Researcher: A glutamine on a helix of our target, D-ribose pyranase, lies at the heart of the site this nanobody is modelled against.

The target sequence is: MKLGRILNKKLNTAIAGMGHGDVLMICDAGFPIPTDEQRIDLALEKDCPTIEQLMDLILSDFCYERVIVASEMKDYNRPLYDFVERTCARCPVEGVPYAQFMAEMPKKAKYIVRSGAFNPYGNIAFVSAIDAPRWWNKEGLVVPDVYKGRA

The starting nanobody is: QVQLQESGGGLVQAGGSLRLSCAVSGSISSLDTVGWYRQAPGKQREFVASITSDGRTHYRDSVKGRFTISRDNAKNTVYLQMNSLKPEDTAVYYCNAYKLTGEGPYGVDEYWGQGTQVTVSS

Computed backbone of the complex, before any changes:
């Protein structure tokens, strides 16, 4: 039996397959996911799972370097925005206009994890990073200046 | 139908400035976002800057502090002021617009101009 927190087969497969710069999304219950290949459908019913539950779970096993939301979230869904900002303290939360996010992000995402959330502007994109501390943690390596704060 | 017409591209030396214009046919106020993308030869098209109908601006990190996007609703025009230009800014610059449709919170229409060449010599 798997000992880590994530037990869902497709979600584990998706996270294991994420390379540097790949995009993983968490979306609300109504989000139009373009392809079945991208779809990781965990929605059970209204607000089950929540976006907050999925963020807590996924980020326990996923290394990211950028977090992107619709800029409208900060103004019109401040509780969710504050949760995202608190949870993703390693990098600033980037905002893009909602129309731009909707037009572009579904095309970029390798995987889109569907929540049950009825939560306006409840769509978050994560850009996958490398695990820099482990990446440079071998005898004989010299950490370039660009990575010294991260390694 | 919305049409976008770019102008103001050209050849400039590094450190120089250019101002791009995007003329919008019809009312610019009907568009939720107007912005600029660029594509260098052999590279993917990349976001540069955008401005919302309520005046909020967003920039690619590499152009922050150097580029300024603005809009003039009376002239139905969006501007990109590009200062301190670098050779890596060389690309075709495309005006783009997004419009949320009346088909709920997820529908969006997408519009593109034909592009204008910006070349920055070292």
């Amino acid at each position: 039996m798997k000992l880590g927190r994530i037990l869902n087969k497709k979600l584990n497969t998706a996270i294991a397959g994420m390379g540097h710069g790949d995009v993983l999304m968490i979306c609300d219950a109504g989000f139009p996911i373009p392809t079945d290949e991208q779809r990781i459908d965990l929605a059970l019913e209204k607000d089950c799972p929540t976006i907050e539950q999925l963020m807590d779970l996924i980020l326990s096993d996923f290394c990211y370097e950028r977090v992107i939301v619709a800029s409208e979230m900060k103004d019109y869904n401040r509780p969710l925005y504050d949760f995202v900002e608190r949870t993703c303290a390693r990098c600033p939360v980037e905002g893009v206009p909602y129309a731009q996010f909707m037009a572009e992000m579904p095309k970029k995402a390798k995987y889109i994890v569907r929540s049950g959330a009825f939560n306006p502007y409840g769509n978050i994109a994560f850009v996958s990073a490398i695990d820099a501390p482990r990446w440079w943690n071998k005898e004989g390596l010299v950490v370039p200046d660009v990575y010294k704060g991260r390694a | 139908q919305v049409q976008l017409q770019e102008s103001g591209g050209g050849l400039v030396q590094a450190g120089g400035s250019l101002r791009l214009s995007c003329a919008v046919s019809g009312s610019i106020s009907s568009l939720d976002t107007v912005g600029w993308y660029r594509q260098a030869p052999g590279k993917q098209r990349e976001f540069v800057a955008s401005i919302t109908s309520d005046g909020r601006t967003h920039y690619r990190d590499s152009v922050k502090g150097r580029f300024t996007i603005s809009r003039d609703n009376a002239k139905n025009t969006v501007y990109l002021q590009m200062n301190s230009l670098k050779p890596e800014d060389t690309a075709v610059y495309y005006c783009n617009a997004y419009k949320l449709t009346g088909e709920g919170p997820y529908g969006v229409d997408e519009y593109w101009g034909q592009g204008t060449q910006v070349t920055v010599s070292s």

How do they meet?

Modeller: The structures and every shift in binding are computed, not measured. Numbering runs sequentially along each chain, with no antibody scheme. That glutamine, target Gln100, meets the binder's framework residues Tyr37, Phe47 and Ser50. CDR3 covers the same helix and reaches a target loop around Asp28, while CDR2 faces target Ser71, Asp75 and Pro97. Each mutant is compared with the reference, the best design so far.

Researcher: What is the net effect of L100A+P105V on binding?

Modeller: A large predicted loss. In CDR3, Leu100 rests against target Tyr98 and Ala99, and Pro105 makes a backbone hydrogen bond to that tyrosine. The mutant has no reliable placement. Alanine removes hydrophobic surface and valine frees a backbone that proline restrains, so either could be responsible.

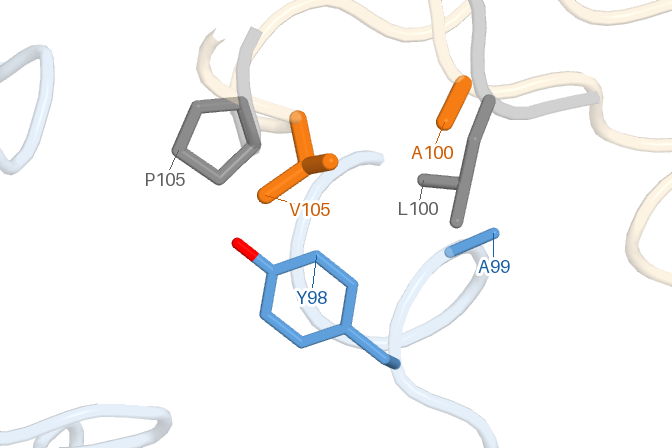
L100A+P105V beside target Tyr98 and Ala99, with old side chains gray, new ones orange and target residues blue. In every panel, a dashed line is a polar contact in that particular model; a bond that most other predictions lack is treated as absent in the text.

Researcher: How is binding affected by Y106V?

Modeller: Very negatively, in the prediction. Binder Tyr106, in CDR3, hydrogen-bonds to target Asp28 and lies against it, Gly30, Phe31, Pro32 and Met102. With valine, no convincing complex emerges. A short, nonpolar branch probably cannot reach that loop, and it has nothing to donate to a carboxylate.

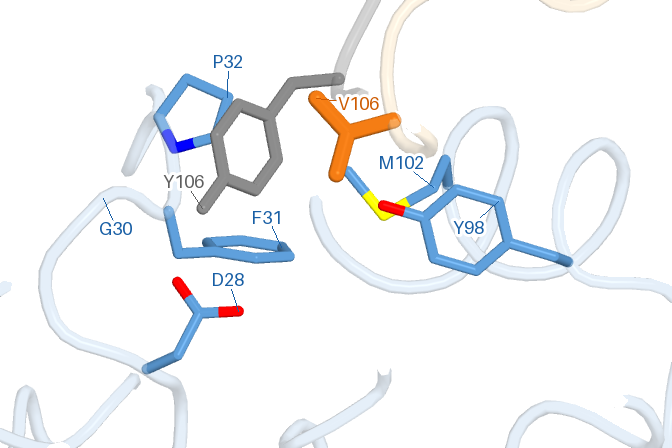
Y106V overlaid on the reference pose, near target Asp28, Phe31, Pro32 and Met102.

Researcher: Would V108T bind better or worse than the reference?

Modeller: Worse, as computed. Val108 in CDR3 sits on a hydrophobic patch of target Ala99, Met102 and Ala103, which threonine only grazes. The shapes are similar, so trading a methyl for a hydroxyl is the likely cost. Binder Arg56 gains a salt bridge and packing with target Glu72, without making up the difference.

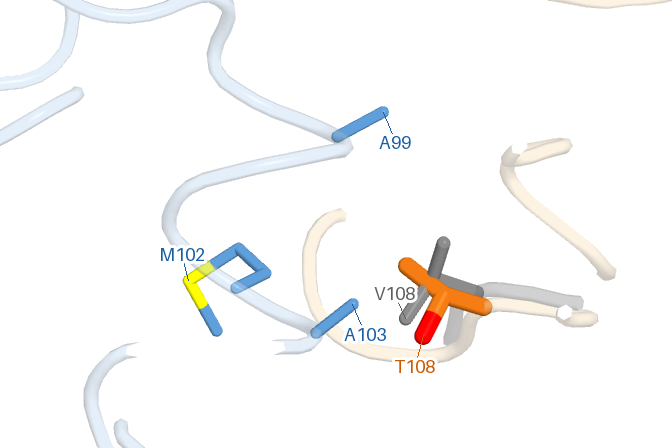
V108T beside target Ala99, Met102 and Ala103.

Researcher: Can Y98T out-bind the reference?

Modeller: No, it is predicted to fall short. The binder's own Tyr98, in CDR3, spans target Ala99, Gln100, Ala103 and Glu104 and hydrogen-bonds to the glutamate. The mutant's position on the target is uncertain. Threonine keeps a hydroxyl, but presumably lacks the length and breadth to cover this helix face.

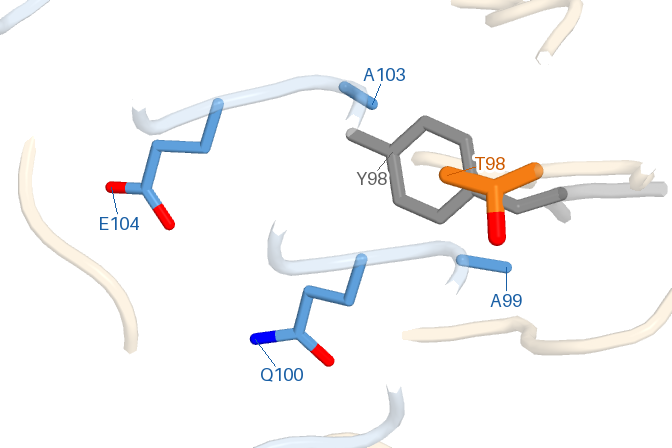
Y98T beside target Ala99, Gln100, Ala103 and Glu104.

Researcher: What is your verdict on S50R: a help, a hindrance or neither?

Modeller: A severe hindrance to predicted binding. Binder Ser50, at the edge of CDR2, hydrogen-bonds to target Gln100, and the arginine mutant finds no dependable fit. With the binder's aromatic rings already gathered around that glutamine, there may be too little room for a long, charged side chain.

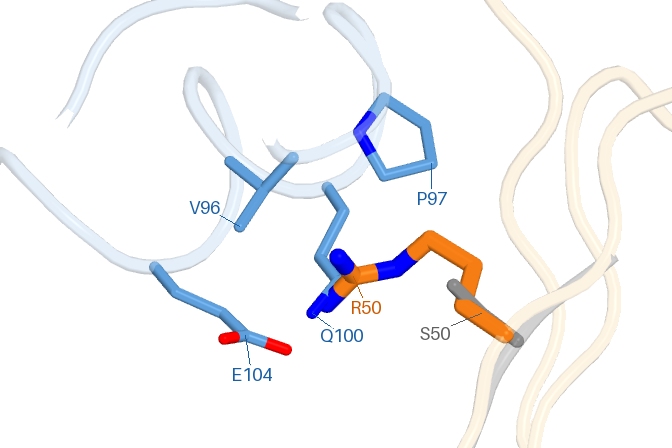
S50R overlaid on the reference pose, near target Val96, Pro97, Gln100 and Glu104.

Researcher: What does R56Y+Y98W do to binding overall?

Modeller: It brings a large computed loss. Arg56 in CDR2 forms a salt bridge with target Asp75, and binder Tyr98 bonds to target Glu104. The mutant cannot be placed with confidence. Tyrosine removes the charge at 56, while tryptophan adds bulk and drops the hydroxyl at 98, and their effects cannot be separated here.

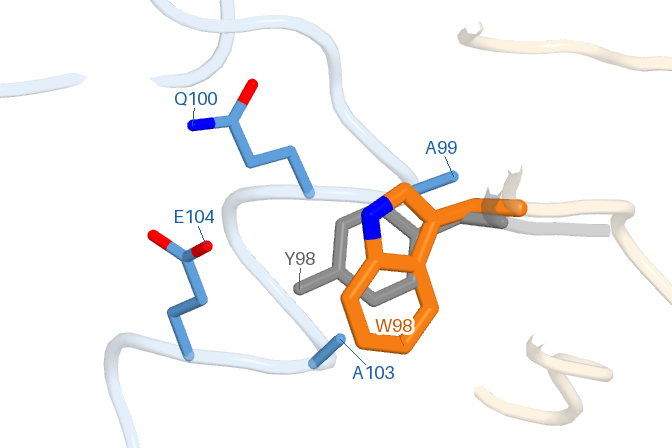
The Y98W mutation beside target Ala99, Gln100, Ala103 and Glu104.

Researcher: How does binding respond to H58Q+Y106S?

Modeller: It is expected to drop sharply. His58 in CDR2 hydrogen-bonds to target Ser71 and leans on Val96 and Pro97, while binder Tyr106 reaches target Asp28. With both rings gone, no clear binding mode remains. Serine may be too short, as valine seems to be, but the glutamine could contribute too.

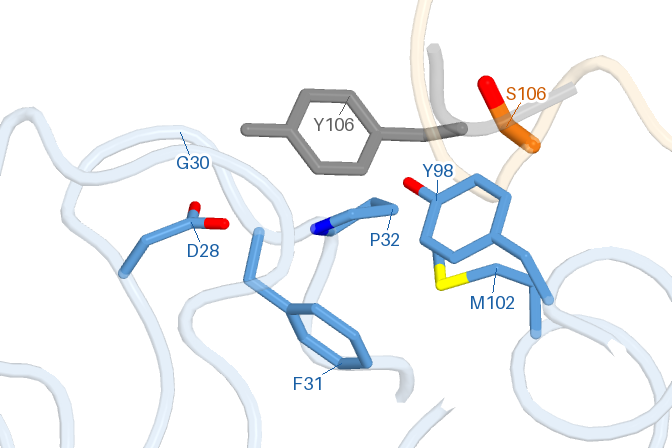
The Y106S mutation overlaid on the reference pose, near target Asp28, Pro32 and Met102.

Researcher: Is Y106G better or worse than the reference?

Modeller: Far worse, by prediction. Glycine removes the whole side chain that joins binder position 106 to target Asp28 and its neighbours, and the docking becomes unreliable. Besides giving up those contacts, it may make CDR3 more flexible and costlier to hold in place.

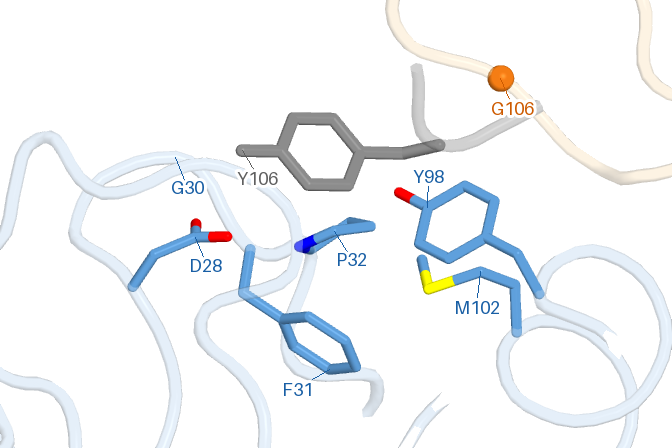
Y106G overlaid on the reference pose, near target Asp28, Gly30, Phe31 and Pro32.

Researcher: Can R56D beat the reference?

Modeller: No, the prediction is a tie, so arginine stays. The salt bridge to target Asp75 disappears, and binder Asp56 makes no lasting contact. Since even reversing the charge is tolerated, that bridge probably adds little, as is common for ion pairs exposed to water.

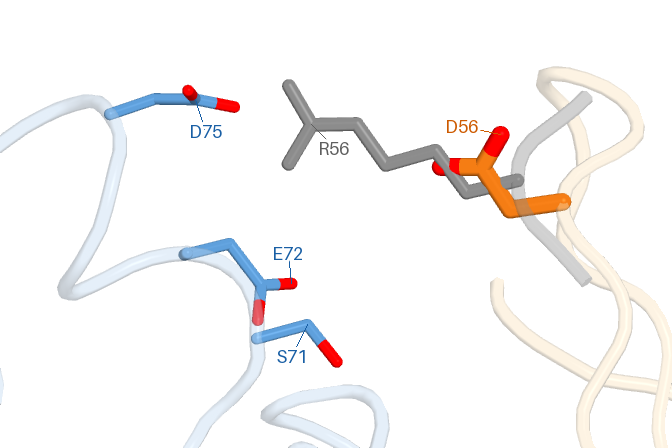
R56D beside target Ser71, Glu72 and Asp75.

Researcher: Does Y98Q help, hinder or do neither?

Modeller: It greatly hinders modelled binding. Binder Tyr98 offers both packing along the helix and a bond to target Glu104, whereas the glutamine mutant has no settled position. An amide can donate hydrogen bonds, so polarity alone appears to be no substitute for the flat ring.

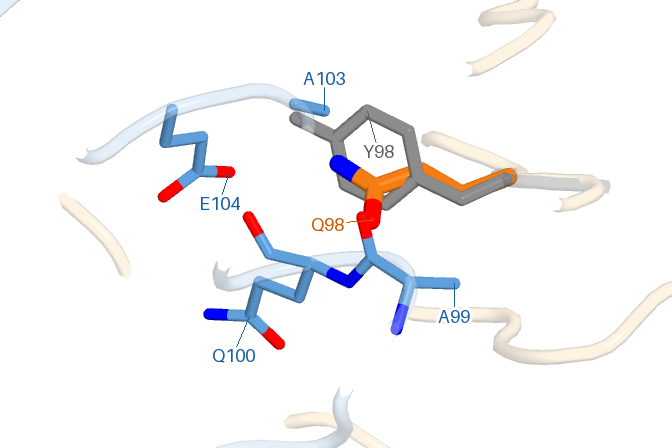
Y98Q overlaid on the reference pose, near target Ala99, Gln100, Ala103 and Glu104.

Researcher: What is the net effect of R56H?

Modeller: A net loss in predicted binding. Binder His56 gives up the bridge to target Asp75 and finds no steady partner. Aspartate loses the same bridge at no evident cost, so the contacts do not explain this result.

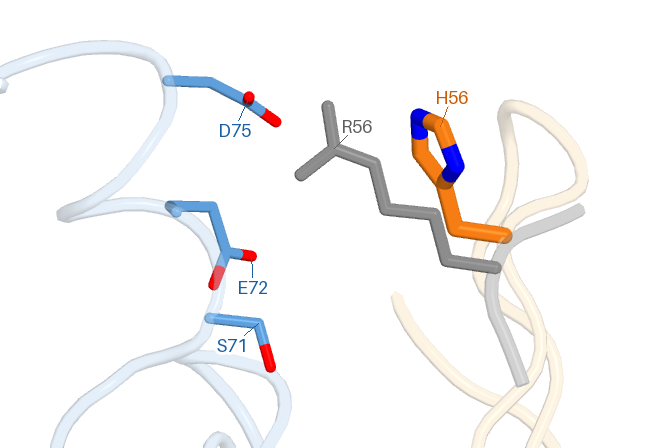
R56H beside target Ser71, Glu72 and Asp75.

Researcher: How does Y98L affect binding?

Modeller: Negatively, by a wide computed margin. Leucine is hydrophobic, but cannot reproduce the bond from binder Tyr98 to target Glu104, and no trustworthy arrangement results. Taken with threonine and glutamine, it suggests that this stretch of helix favors a ring and a polar tip together.

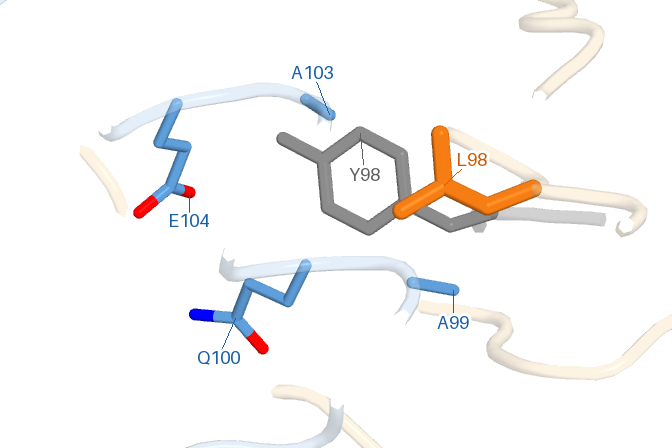
Y98L beside target Ala99, Gln100, Ala103 and Glu104.

Researcher: Would Y106F+V108Y bind better or worse?

Modeller: Much worse than the reference, as modelled, and without a well-defined complex. Phenylalanine at binder position 106 lacks the hydroxyl that bonds to target Asp28. Tyrosine at 108 may crowd target Ala99, Met102 and Ala103, where valine fits. Either could account for the loss.

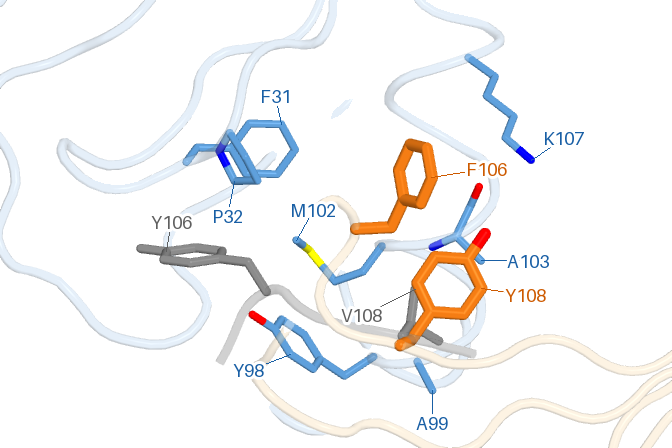
Y106F+V108Y overlaid on the reference pose, near target Phe31, Pro32, Ala99, Met102 and Ala103.

Researcher: Can R56A+Y106A out-bind the reference?

Modeller: No, it is expected to fall far short. The alanines remove the groups that pair with target Asp75 and Asp28, and the binder's placement becomes doubtful. The single mutants make position 106 the likelier cause, though this pair does not isolate it. The starting design is still the reference.

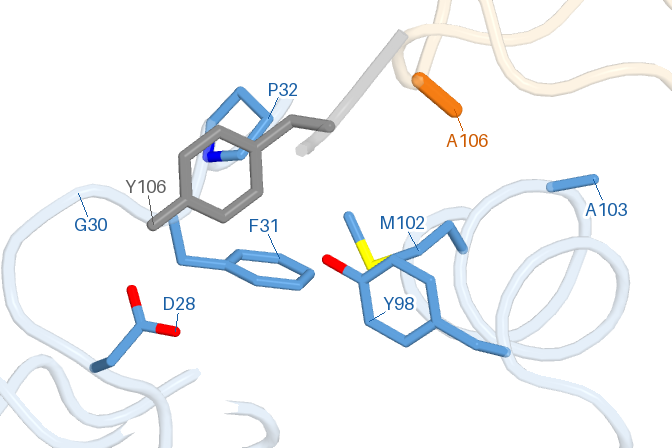
The Y106A mutation overlaid on the reference pose, near target Asp28, Pro32 and Met102.

Researcher: Your verdict on T52A+P105N: help, hindrance or neither?

Modeller: A predicted help, and both mutations enter the reference. Ala52 in CDR2 touches target Pro97 as threonine does, and Asn105 in CDR3 keeps the backbone hydrogen bond to target Tyr98. Elsewhere, binder Arg56 now rests on target Ser71 and bonds to its backbone, while binder Tyr106 stops packing against target Asp28. The loops may be settling differently, but the unchanged local contacts offer no explanation, and neither mutation can take the credit alone.

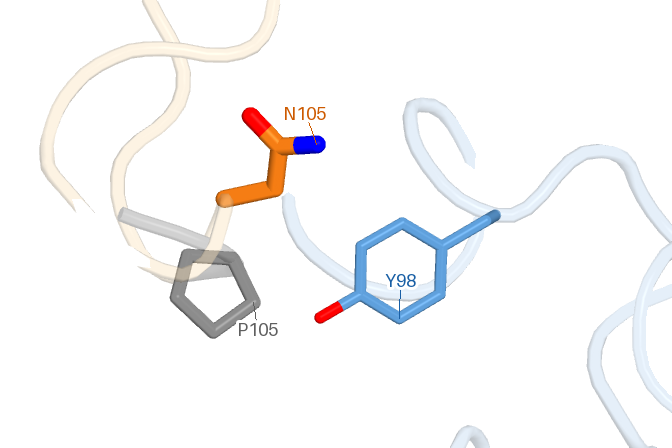
The P105N mutation beside target Tyr98.

Researcher: What is the net effect of adding H58Y?

Modeller: A net gain in computed binding, so it is carried forward. In the reference, binder His58 by now touches only target Val96. Tyr58 extends across target Gly95, Val96 and Pro97 and hydrogen-bonds to Ser71, while binder Arg56 lets go of that serine. The larger ring probably covers the strand better while bringing its hydroxyl within reach of a partner.

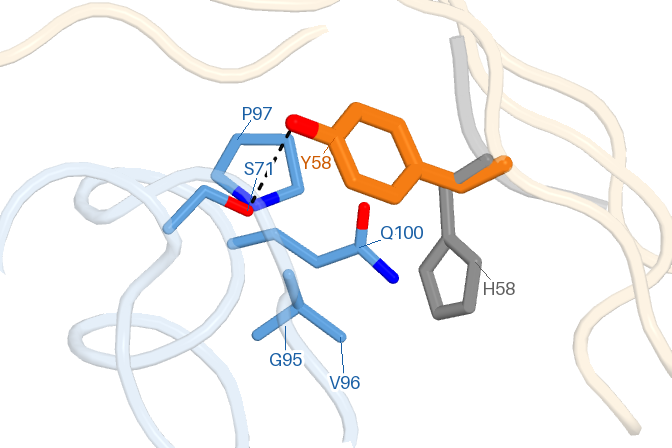
H58Y beside target Ser71, Gly95, Val96 and Pro97.

Researcher: How is binding affected by S50I?

Modeller: Very negatively, according to the prediction, so serine stays. Isoleucine cannot replace the hydrogen bond from binder Ser50 to target Gln100, and the mutant lacks a credible fit. Since charged and hydrophobic replacements both fare badly, their shared bulk is a plausible cause.

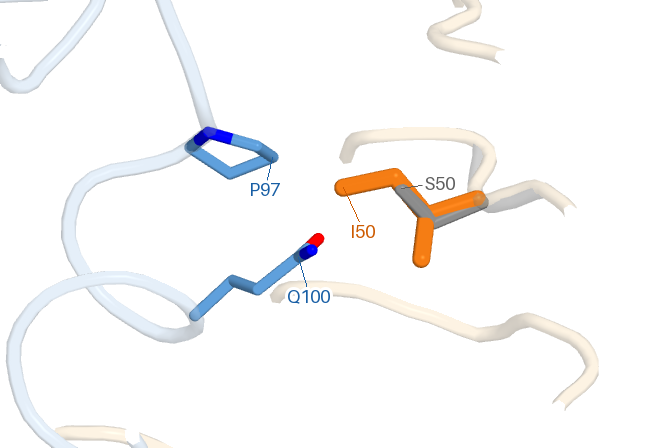
S50I overlaid on the reference pose, near target Pro97 and Gln100.

Researcher: Would Y106R bind better or worse than the reference?

Modeller: Better, as predicted, and it is kept. In this reference, binder Tyr106 only brushes target Pro32 and Met102. Arg106 forms a salt bridge with target Asp28 and lies against Pro32. Like tyrosine, and unlike valine or glycine, arginine is long and ends in a hydrogen-bond donor, which may be what this loop requires. Its positive charge also complements the aspartate. Whether it would help the starting design, where tyrosine is more fully engaged, is unknown.

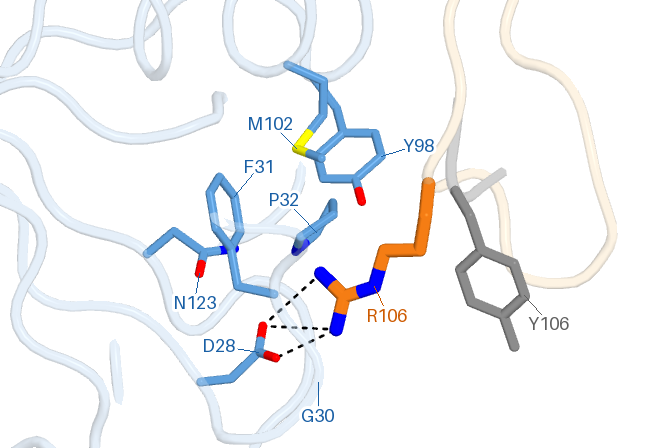
Y106R beside target Asp28, Phe31, Pro32, Met102 and Asn123.

Researcher: Which design is best overall?

Modeller: The one carrying T52A+H58Y+P105N+Y106R, which is predicted to bind far better than the start and has a confidently modelled interface.

Its sequence is: QVQLQESGGGLVQAGGSLRLSCAVSGSISSLDTVGWYRQAPGKQREFVASIASDGRTYYRDSVKGRFTISRDNAKNTVYLQMNSLKPEDTAVYYCNAYKLTGEGNRGVDEYWGQGTQVTVSS

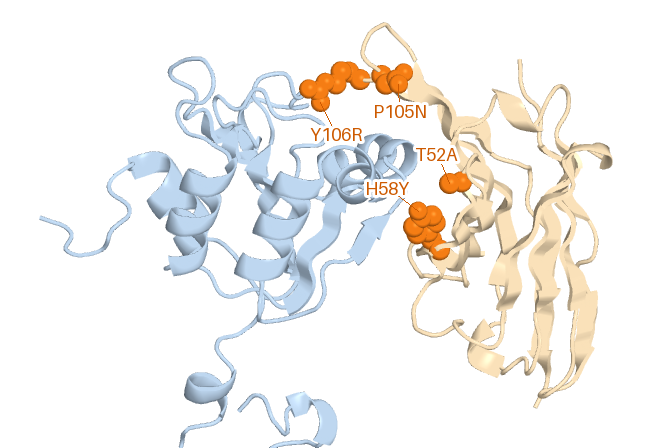
The whole final complex, with the target pale blue, the binder pale orange and side chains that differ from the start as orange spheres.

Researcher: So what does this target want from a binder?

Modeller: Along the target helix, the predictions favor tyrosine at binder position 98, covering the surface and bonding to target Glu104; a small polar serine at 50, facing target Gln100; and a compact hydrophobic valine at 108, on target Met102 and Ala103. On the flanks, they favor tyrosine at binder position 58, spanning target Ser71 and Gly95 to Pro97, and a long donor at 106, best of all arginine in the final setting, to reach target Asp28.

Binder Ala52 and Asn105 are supported only as a pair. Binder Tyr37, Phe47 and Leu100 also make contacts, and Glu110 pairs with target Lys107, but none is varied alone. The salt bridge from binder Arg56 appears dispensable, although histidine there is disfavored.

The predictions argue against bulk at binder position 50, replacing the tyrosine at 98, short side chains at 106 and a polar threonine at 108.